Student: What surface does this minibinder cover on zinc carboxypeptidase A 1 from Plectus sambesii?

The target is: MRWSLVSIIGLFAVAAASEERVRYDGHKVFNVVPKTDVHIQFLNELEELTEFRVDFYIPASVPGRRVHVRLAPKDYVKWVPYMETLGMEVTVLVHNVQE

The starting binder is: NESKKEAFSEAFRLFMKIVENADGGEDEEEGEEIIRALEKLLSENPDVKAFFEKFEEKLAEKNQ

Modelled complex:
């Protein structure tokens, strides 16, 4: 069997459901602590994906070193759950940053 | 090593595209190409494949 579309759809269902039910007014700044090199690769790819709508105040570097990132509501609703499931420590530093 | 890091990066790049396409994408053909590319990458990189299988399991546990 190909890599199951059911498995991939399960991943998408979490993100899609969260996006529909949440009302957000502003960006949040997160402290993220990656634990492994794989976590670093995730954060690097996220930065490339979101190039102009996400600000990495402290970019990903080595495991254990904190990352500070400002995410818009659509991005933190979508991506923070994956960071947490991968095993990164994620905490909110600033709850509501107006543009 | 660098080859392994590059495989993880590419896998996450493709994964993120799949998530983005499902979130609002309308091009079913492009989505199938991205899924096929990820499947190929995982088949060529057993360590990356094993990682993604565990990742999927953890996601399924949180959805229960």

Tutor: It covers a mostly helical, hydrophobic patch with charged edges, chiefly using its first and third helices. Every structure and outcome here comes from computation rather than measurement.

Student: Judge the Lys5Arg/Met16Ile/Glu28Pro candidate: does predicted binding drop?

Tutor: No, it climbs, making this the incumbent. In binder helix 1, branched Ile16 keeps methionine's contacts with target Phe42, Glu45, Leu46, Leu49 and Trp79. Binder position 5 still only grazes the target and position 28 stays clear, so these contacts leave the gain unexplained.

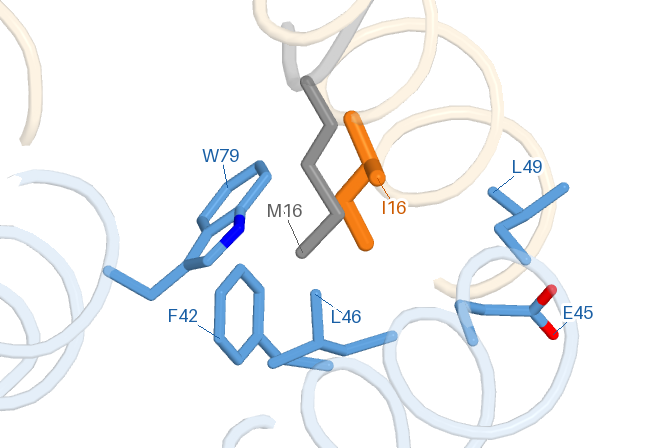
Met16Ile is shown with the old side chain gray, the new orange, and target residues including Phe42 and Trp79 blue. Dashes in these pictures mark polar contacts in a single prediction; the discussion ignores those that don't recur across predictions.

Student: Is this binder improved by Phe15Leu/Phe55Ala/Glu56Tyr/Leu59Ile?

Tutor: It appears not; predicted binding worsens sharply. Binder position 15 loses target Ile9, Phe42 and Tyr82, while Ala55 scarcely reaches target Thr85 and Leu86. Removing both rings probably outweighs the new contacts that binder Tyr56 and Ile59 make around target Leu11.

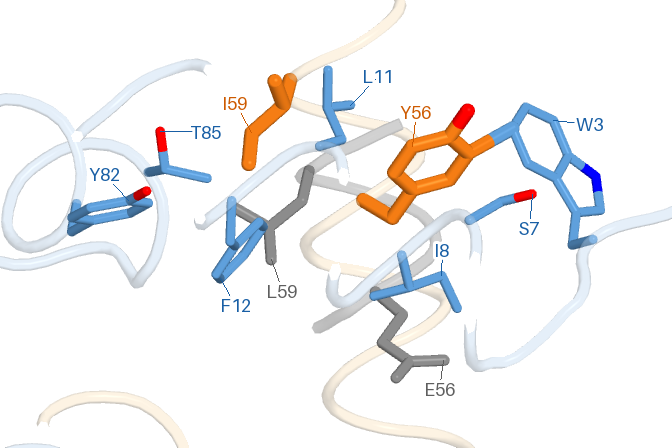
Glu56Tyr/Leu59Ile appears with target Trp3, Leu11 and Thr85.

Student: Would Phe15Arg/Ile16Glu/Ala60Gly disrupt binding?

Tutor: Yes, severely in the prediction, with no reliable placement emerging. The likely cost is putting charges where binder Phe15 and Ile16 meet hydrophobic surface around target Phe42.

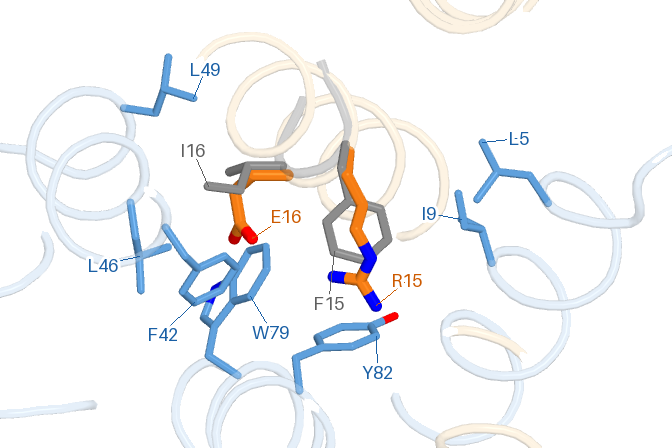
Phe15Arg/Ile16Glu is overlaid on the earlier pose, beside target Phe42, Trp79 and Tyr82.

Student: Judge Arg5Thr/Phe15Lys/Val19Tyr/Ile35Val: does modelled binding drop?

Tutor: Yes, steeply, and the binder shifts. Its Lys15 only brushes target Tyr82, its Tyr19 gives up that ring while hydrogen-bonding to target Lys74's backbone, and its Val35 loses target Val6. Poorer hydrophobic coverage may be responsible.

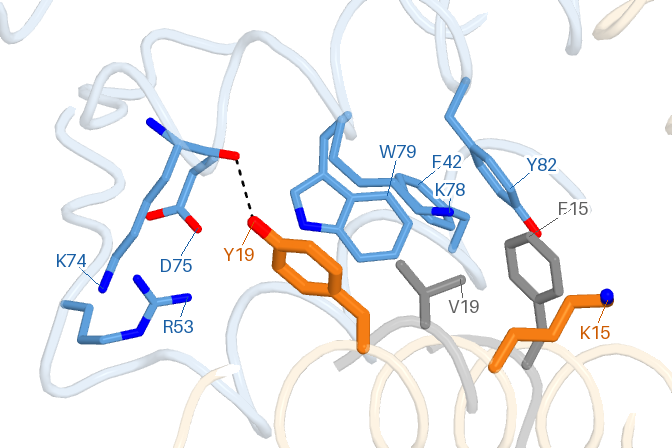
Phe15Lys/Val19Tyr appears with target Lys74, Trp79 and Tyr82.

Student: Is the incumbent improved by Phe8Trp/Arg13Tyr/Phe52Ser/Ala60Val?

Tutor: It appears not; predicted binding is far worse. Binder Trp8 still meets target Val38, but position 13 loses its salt bridge to target Glu45, and the small Ser52 loses target Trp3. Either loss could matter.

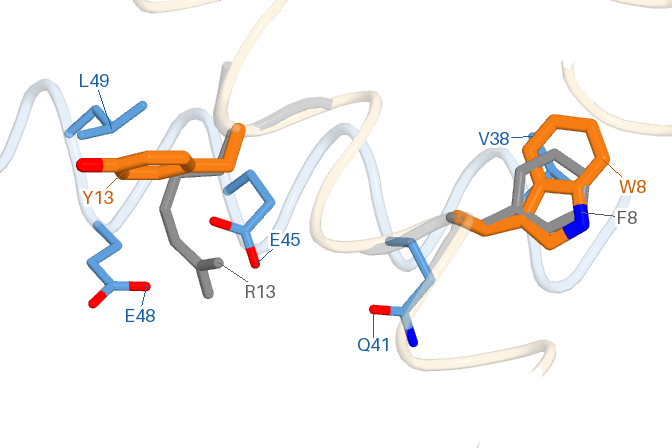
Phe8Trp/Arg13Tyr appears with target Val38, Glu45 and Leu49.

Student: Would Phe15Leu/Glu39His/Phe51Tyr disrupt binding?

Tutor: No, predicted binding looks undisturbed, and the incumbent stays. Binder Leu15 keeps target Ile9 and Tyr82, and the other mutated positions keep their partners. Leucine can apparently serve here, so the earlier Phe15Leu candidate's decline probably involves its other mutations.

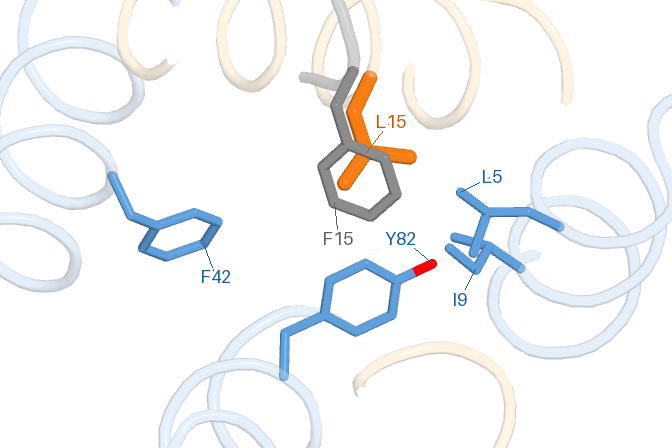
Phe15Leu appears with target Ile9, Phe42 and Tyr82.

Student: Judge Phe12Leu/Ile16Met/Glu20Arg/Glu56Met: does predicted binding drop?

Tutor: Yes, greatly. Reversing the charge of binder Glu20 removes its salt bridges to target Arg53 and Lys78, a plausible cause. The smaller binder Leu12 also loses target Val38, Glu45 and Leu86.

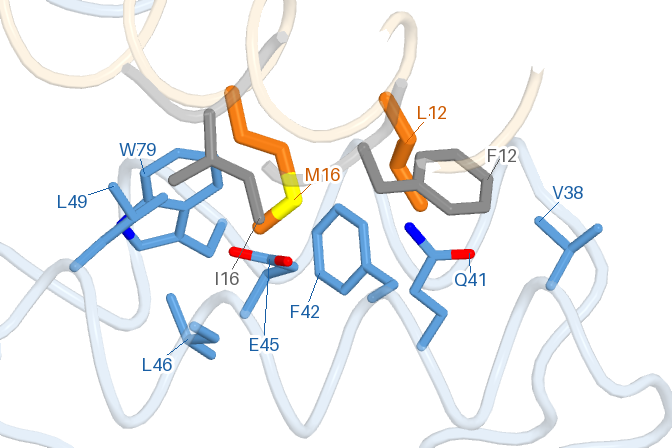
Phe12Leu/Ile16Met appears with target Val38, Phe42 and Trp79.

Student: Is the binder improved by Arg13Lys/Leu42Arg/Glu56Thr/Lys62Arg?

Tutor: It appears so; predicted binding strengthens, and this becomes the incumbent. In binder helix 3, Arg62 keeps the salt bridge to target Glu84 and also rests against the target's Phe12 and Pro81. Its broad, flat end may help, though no mutation is isolated. Binder Lys13 touches target Glu45 without the former salt bridge, which therefore seems dispensable.

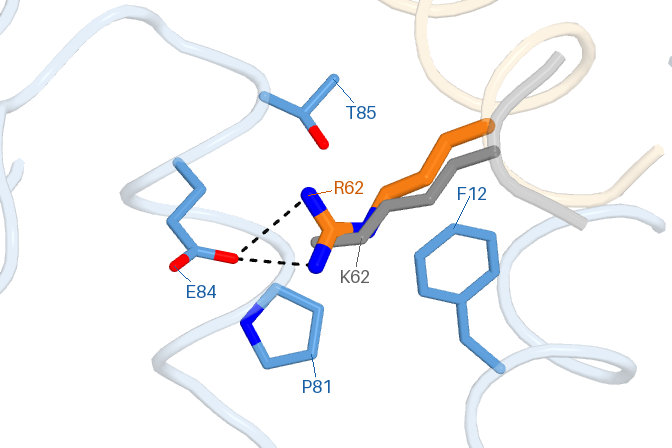
Lys62Arg appears with target Phe12, Pro81 and Glu84.

Student: Would Phe8Val/Lys17Ser/Phe52Glu disrupt binding?

Tutor: Yes, predicted binding suffers badly, and the binder's placement is uncertain. The replaced residues cover target Val38, Leu49 and Leu5 respectively; smaller or acidic side chains probably suit those nonpolar partners poorly.

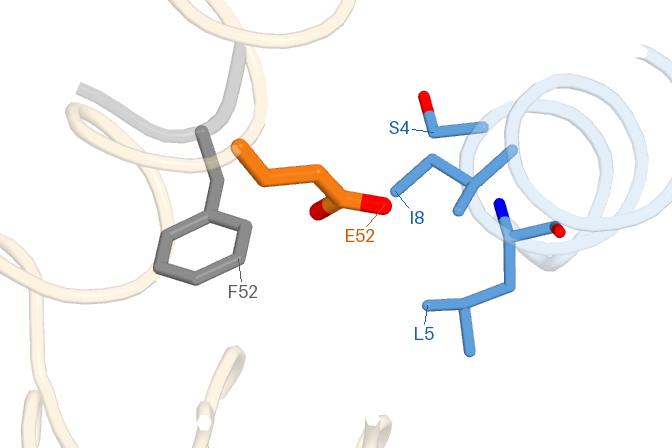
Phe52Glu appears with target Ser4, Leu5 and Ile8.

Student: Judge Phe12Leu/Lys13Arg/Lys17Gln: does computed binding drop?

Tutor: No, it holds steady, and the incumbent remains. Binder Leu12 retains target Val38, Gln41 and Phe42, perhaps enough of the ring's footprint. Binder positions 13 and 17 still touch target Glu45 and Leu49.

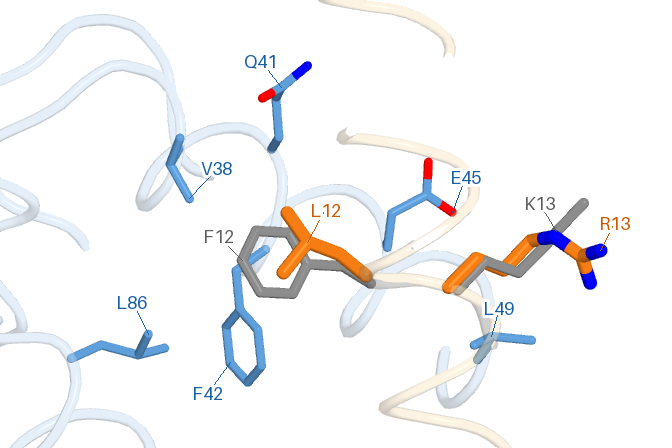
Phe12Leu/Lys13Arg appears with target Val38, Phe42 and Glu45.

Student: Is the incumbent improved by Phe12Tyr/Lys17Tyr/Leu59Thr?

Tutor: It appears not; predicted binding worsens greatly, leaving no trustworthy structure. Threonine may poorly replace binder Leu59 against target Ile8, Phe12, Tyr82 and Thr85, and binder Tyr12 adds a hydroxyl in largely nonpolar surroundings.

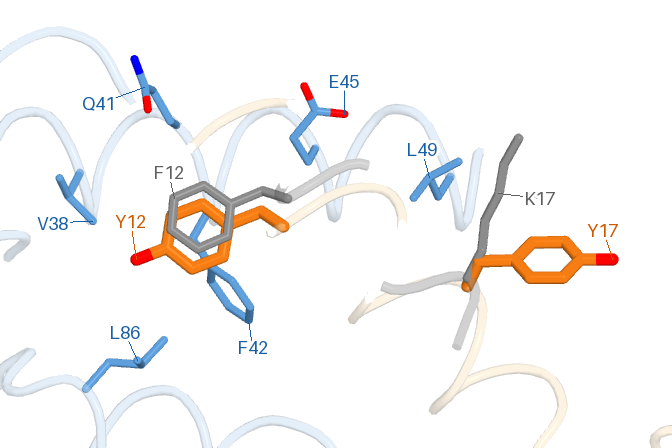
Phe12Tyr/Lys17Tyr appears with target Phe42, Leu49 and Leu86.

Student: Would Phe12Lys/Val19Tyr/Glu20Ile disrupt binding?

Tutor: Yes, heavy disruption is predicted. Without a dependable pose, the reasons are guesses: a charge enters the hydrophobic site of binder Phe12, tyrosine may crowd position 19, and isoleucine cannot form the salt bridges of binder Glu20.

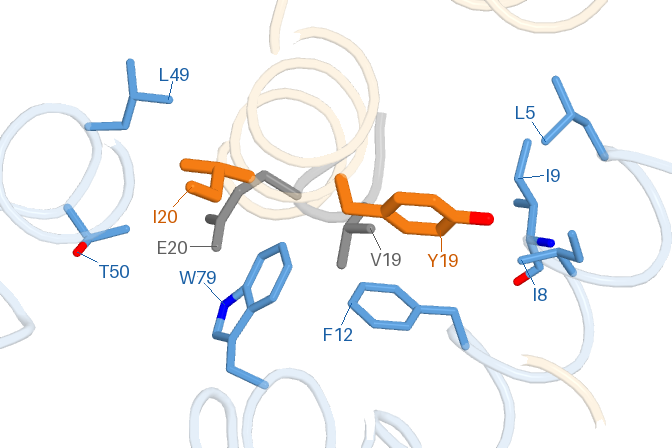
Val19Tyr/Glu20Ile appears with target Ile9, Leu49 and Trp79.

Student: Judge Arg5Asn/Ile18Arg/Leu59Gln: does predicted binding drop?

Tutor: Yes, sharply. The binder moves, and its positions 15, 18 and 19 all lose target Ile9. Binder Gln59 hydrogen-bonds to target Thr85 but leaves target Ile8 and Phe12. Polar replacements seem ill suited to this oily stretch of the target.

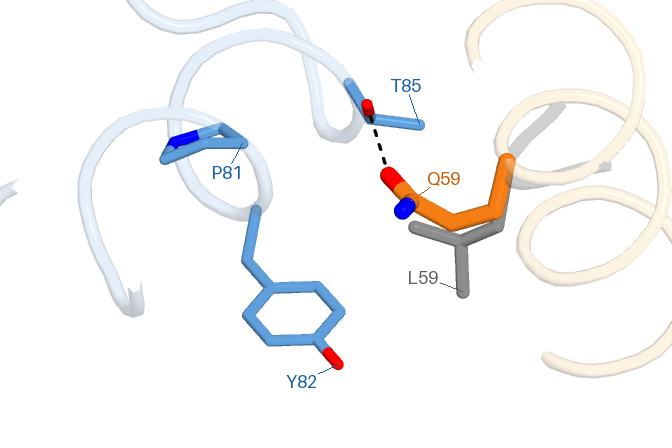
Leu59Gln appears with target Pro81, Tyr82 and Thr85, the old binder overlaid on the new pose.

Student: Is the binder improved by Phe15Tyr/Val19Trp/Arg42Lys?

Tutor: It appears not; modelled binding is much weaker. The pose shifts, with binder Tyr15 leaving target Leu5, Ile9 and Phe42, and binder Trp19 leaving target Ile9, Trp79 and Tyr82. As with tyrosine, a large ring at position 19 may not fit.

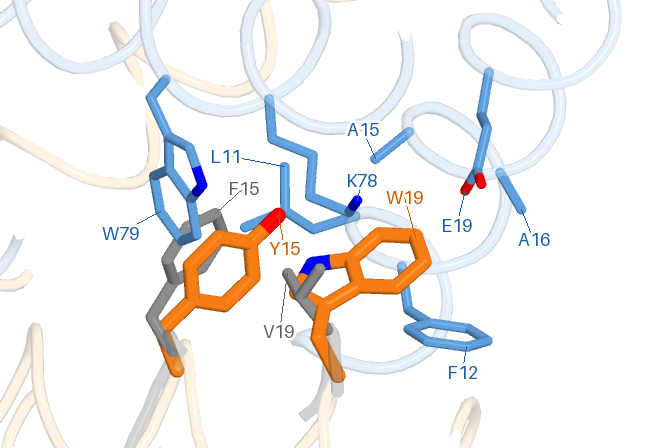
Phe15Tyr/Val19Trp appears with target Leu11, Phe12 and Trp79, the old binder overlaid on the new pose.

Student: Would Phe12Leu/Glu20Ile/Thr56Met disrupt binding?

Tutor: Yes, predicted binding falls a long way. Binder Ile20 touches target Trp79 but loses the hydrogen bond to it and the salt bridges to target Arg53 and Lys78. Since Phe12Leu is tolerated elsewhere, suspicion falls on position 20, although here binder Leu12 also loses target Val38, and Thr56Met could contribute.

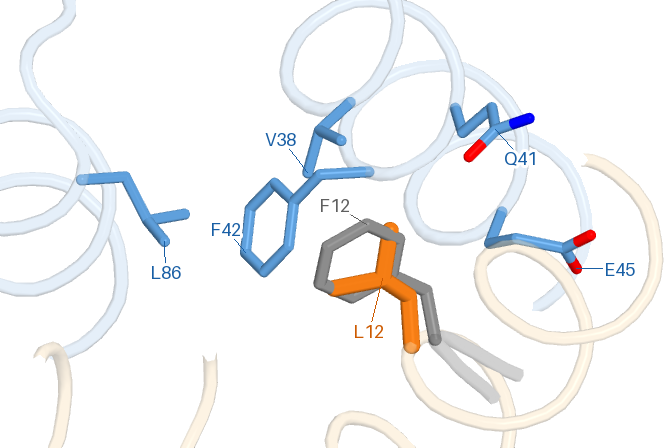
Phe12Leu appears with target Val38, Gln41 and Phe42.

Student: Judge Arg5Asn/Phe52Trp/Phe55Leu: does expected binding drop?

Tutor: Yes, steeply. Binder Asn5 and Leu55 keep their positions' partners, but Trp52 loses target Leu5, and binder Phe12 and Phe15 shed some packing. Resizing the helix 3 side chains may unsettle the wider interface.

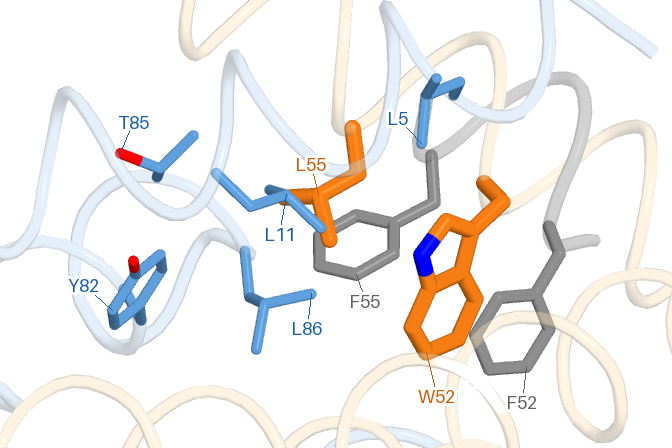
Phe52Trp/Phe55Leu appears with target Leu5, Thr85 and Leu86.

Student: Is the incumbent improved by Phe12Tyr/Lys17Glu/Lys58Gly?

Tutor: It appears not; predicted binding is far poorer. Binder Tyr12 loses target Leu86, and binder Glu17 loses target Leu49. Glycine may also destabilize binder helix 3, though position 58 hardly touches the target either way.

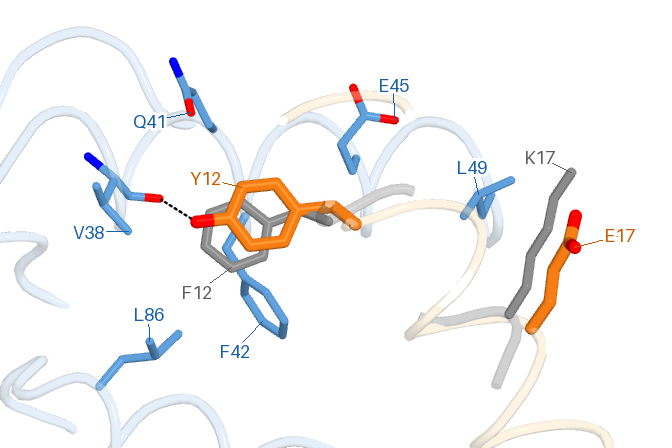
Phe12Tyr/Lys17Glu appears with target Phe42, Leu49 and Leu86.

Student: Which design comes out best, and what does this target want?

Tutor: The best predicted binder carries Lys5Arg/Met16Ile/Glu28Pro and Arg13Lys/Leu42Arg/Glu56Thr/Lys62Arg: NESKREAFSEAFKLFIKIVENADGGEDPEEGEEIIRALEKLRSENPDVKAFFEKFTEKLAERNQ

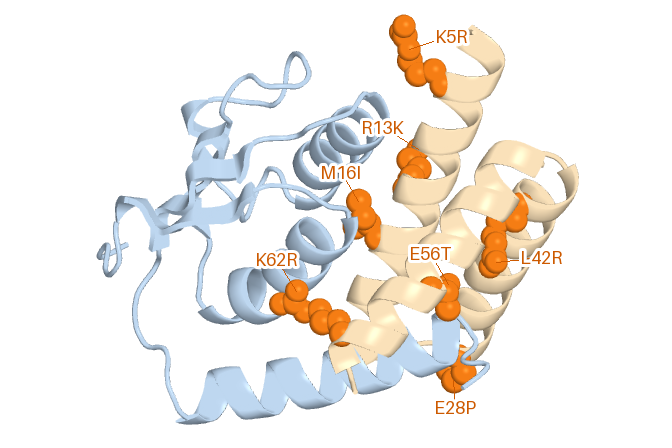
The final complex shows the target pale blue, the binder pale orange, and side chains changed from the start as orange spheres.

Tutor: The predictions favor a hydrophobic face on binder helix 1, with Phe12, Phe15, Ile16, Ile18 and a compact Val19 covering the target around Ile9, Phe42, Trp79 and Tyr82. Leucine can be tolerated at binder position 12 or 15. On binder helix 3, they favor keeping Phe52, Phe55 and Leu59. At the edges, they favor complementary charges: binder Glu20 against target Arg53 and Lys78, and binder Arg62 against target Glu84.

Because the mutations come in groups, each preference is an inference. With that caution, the predictions argue against charged or polar groups on the hydrophobic face, large rings at binder position 19, and losing the acid at position 20.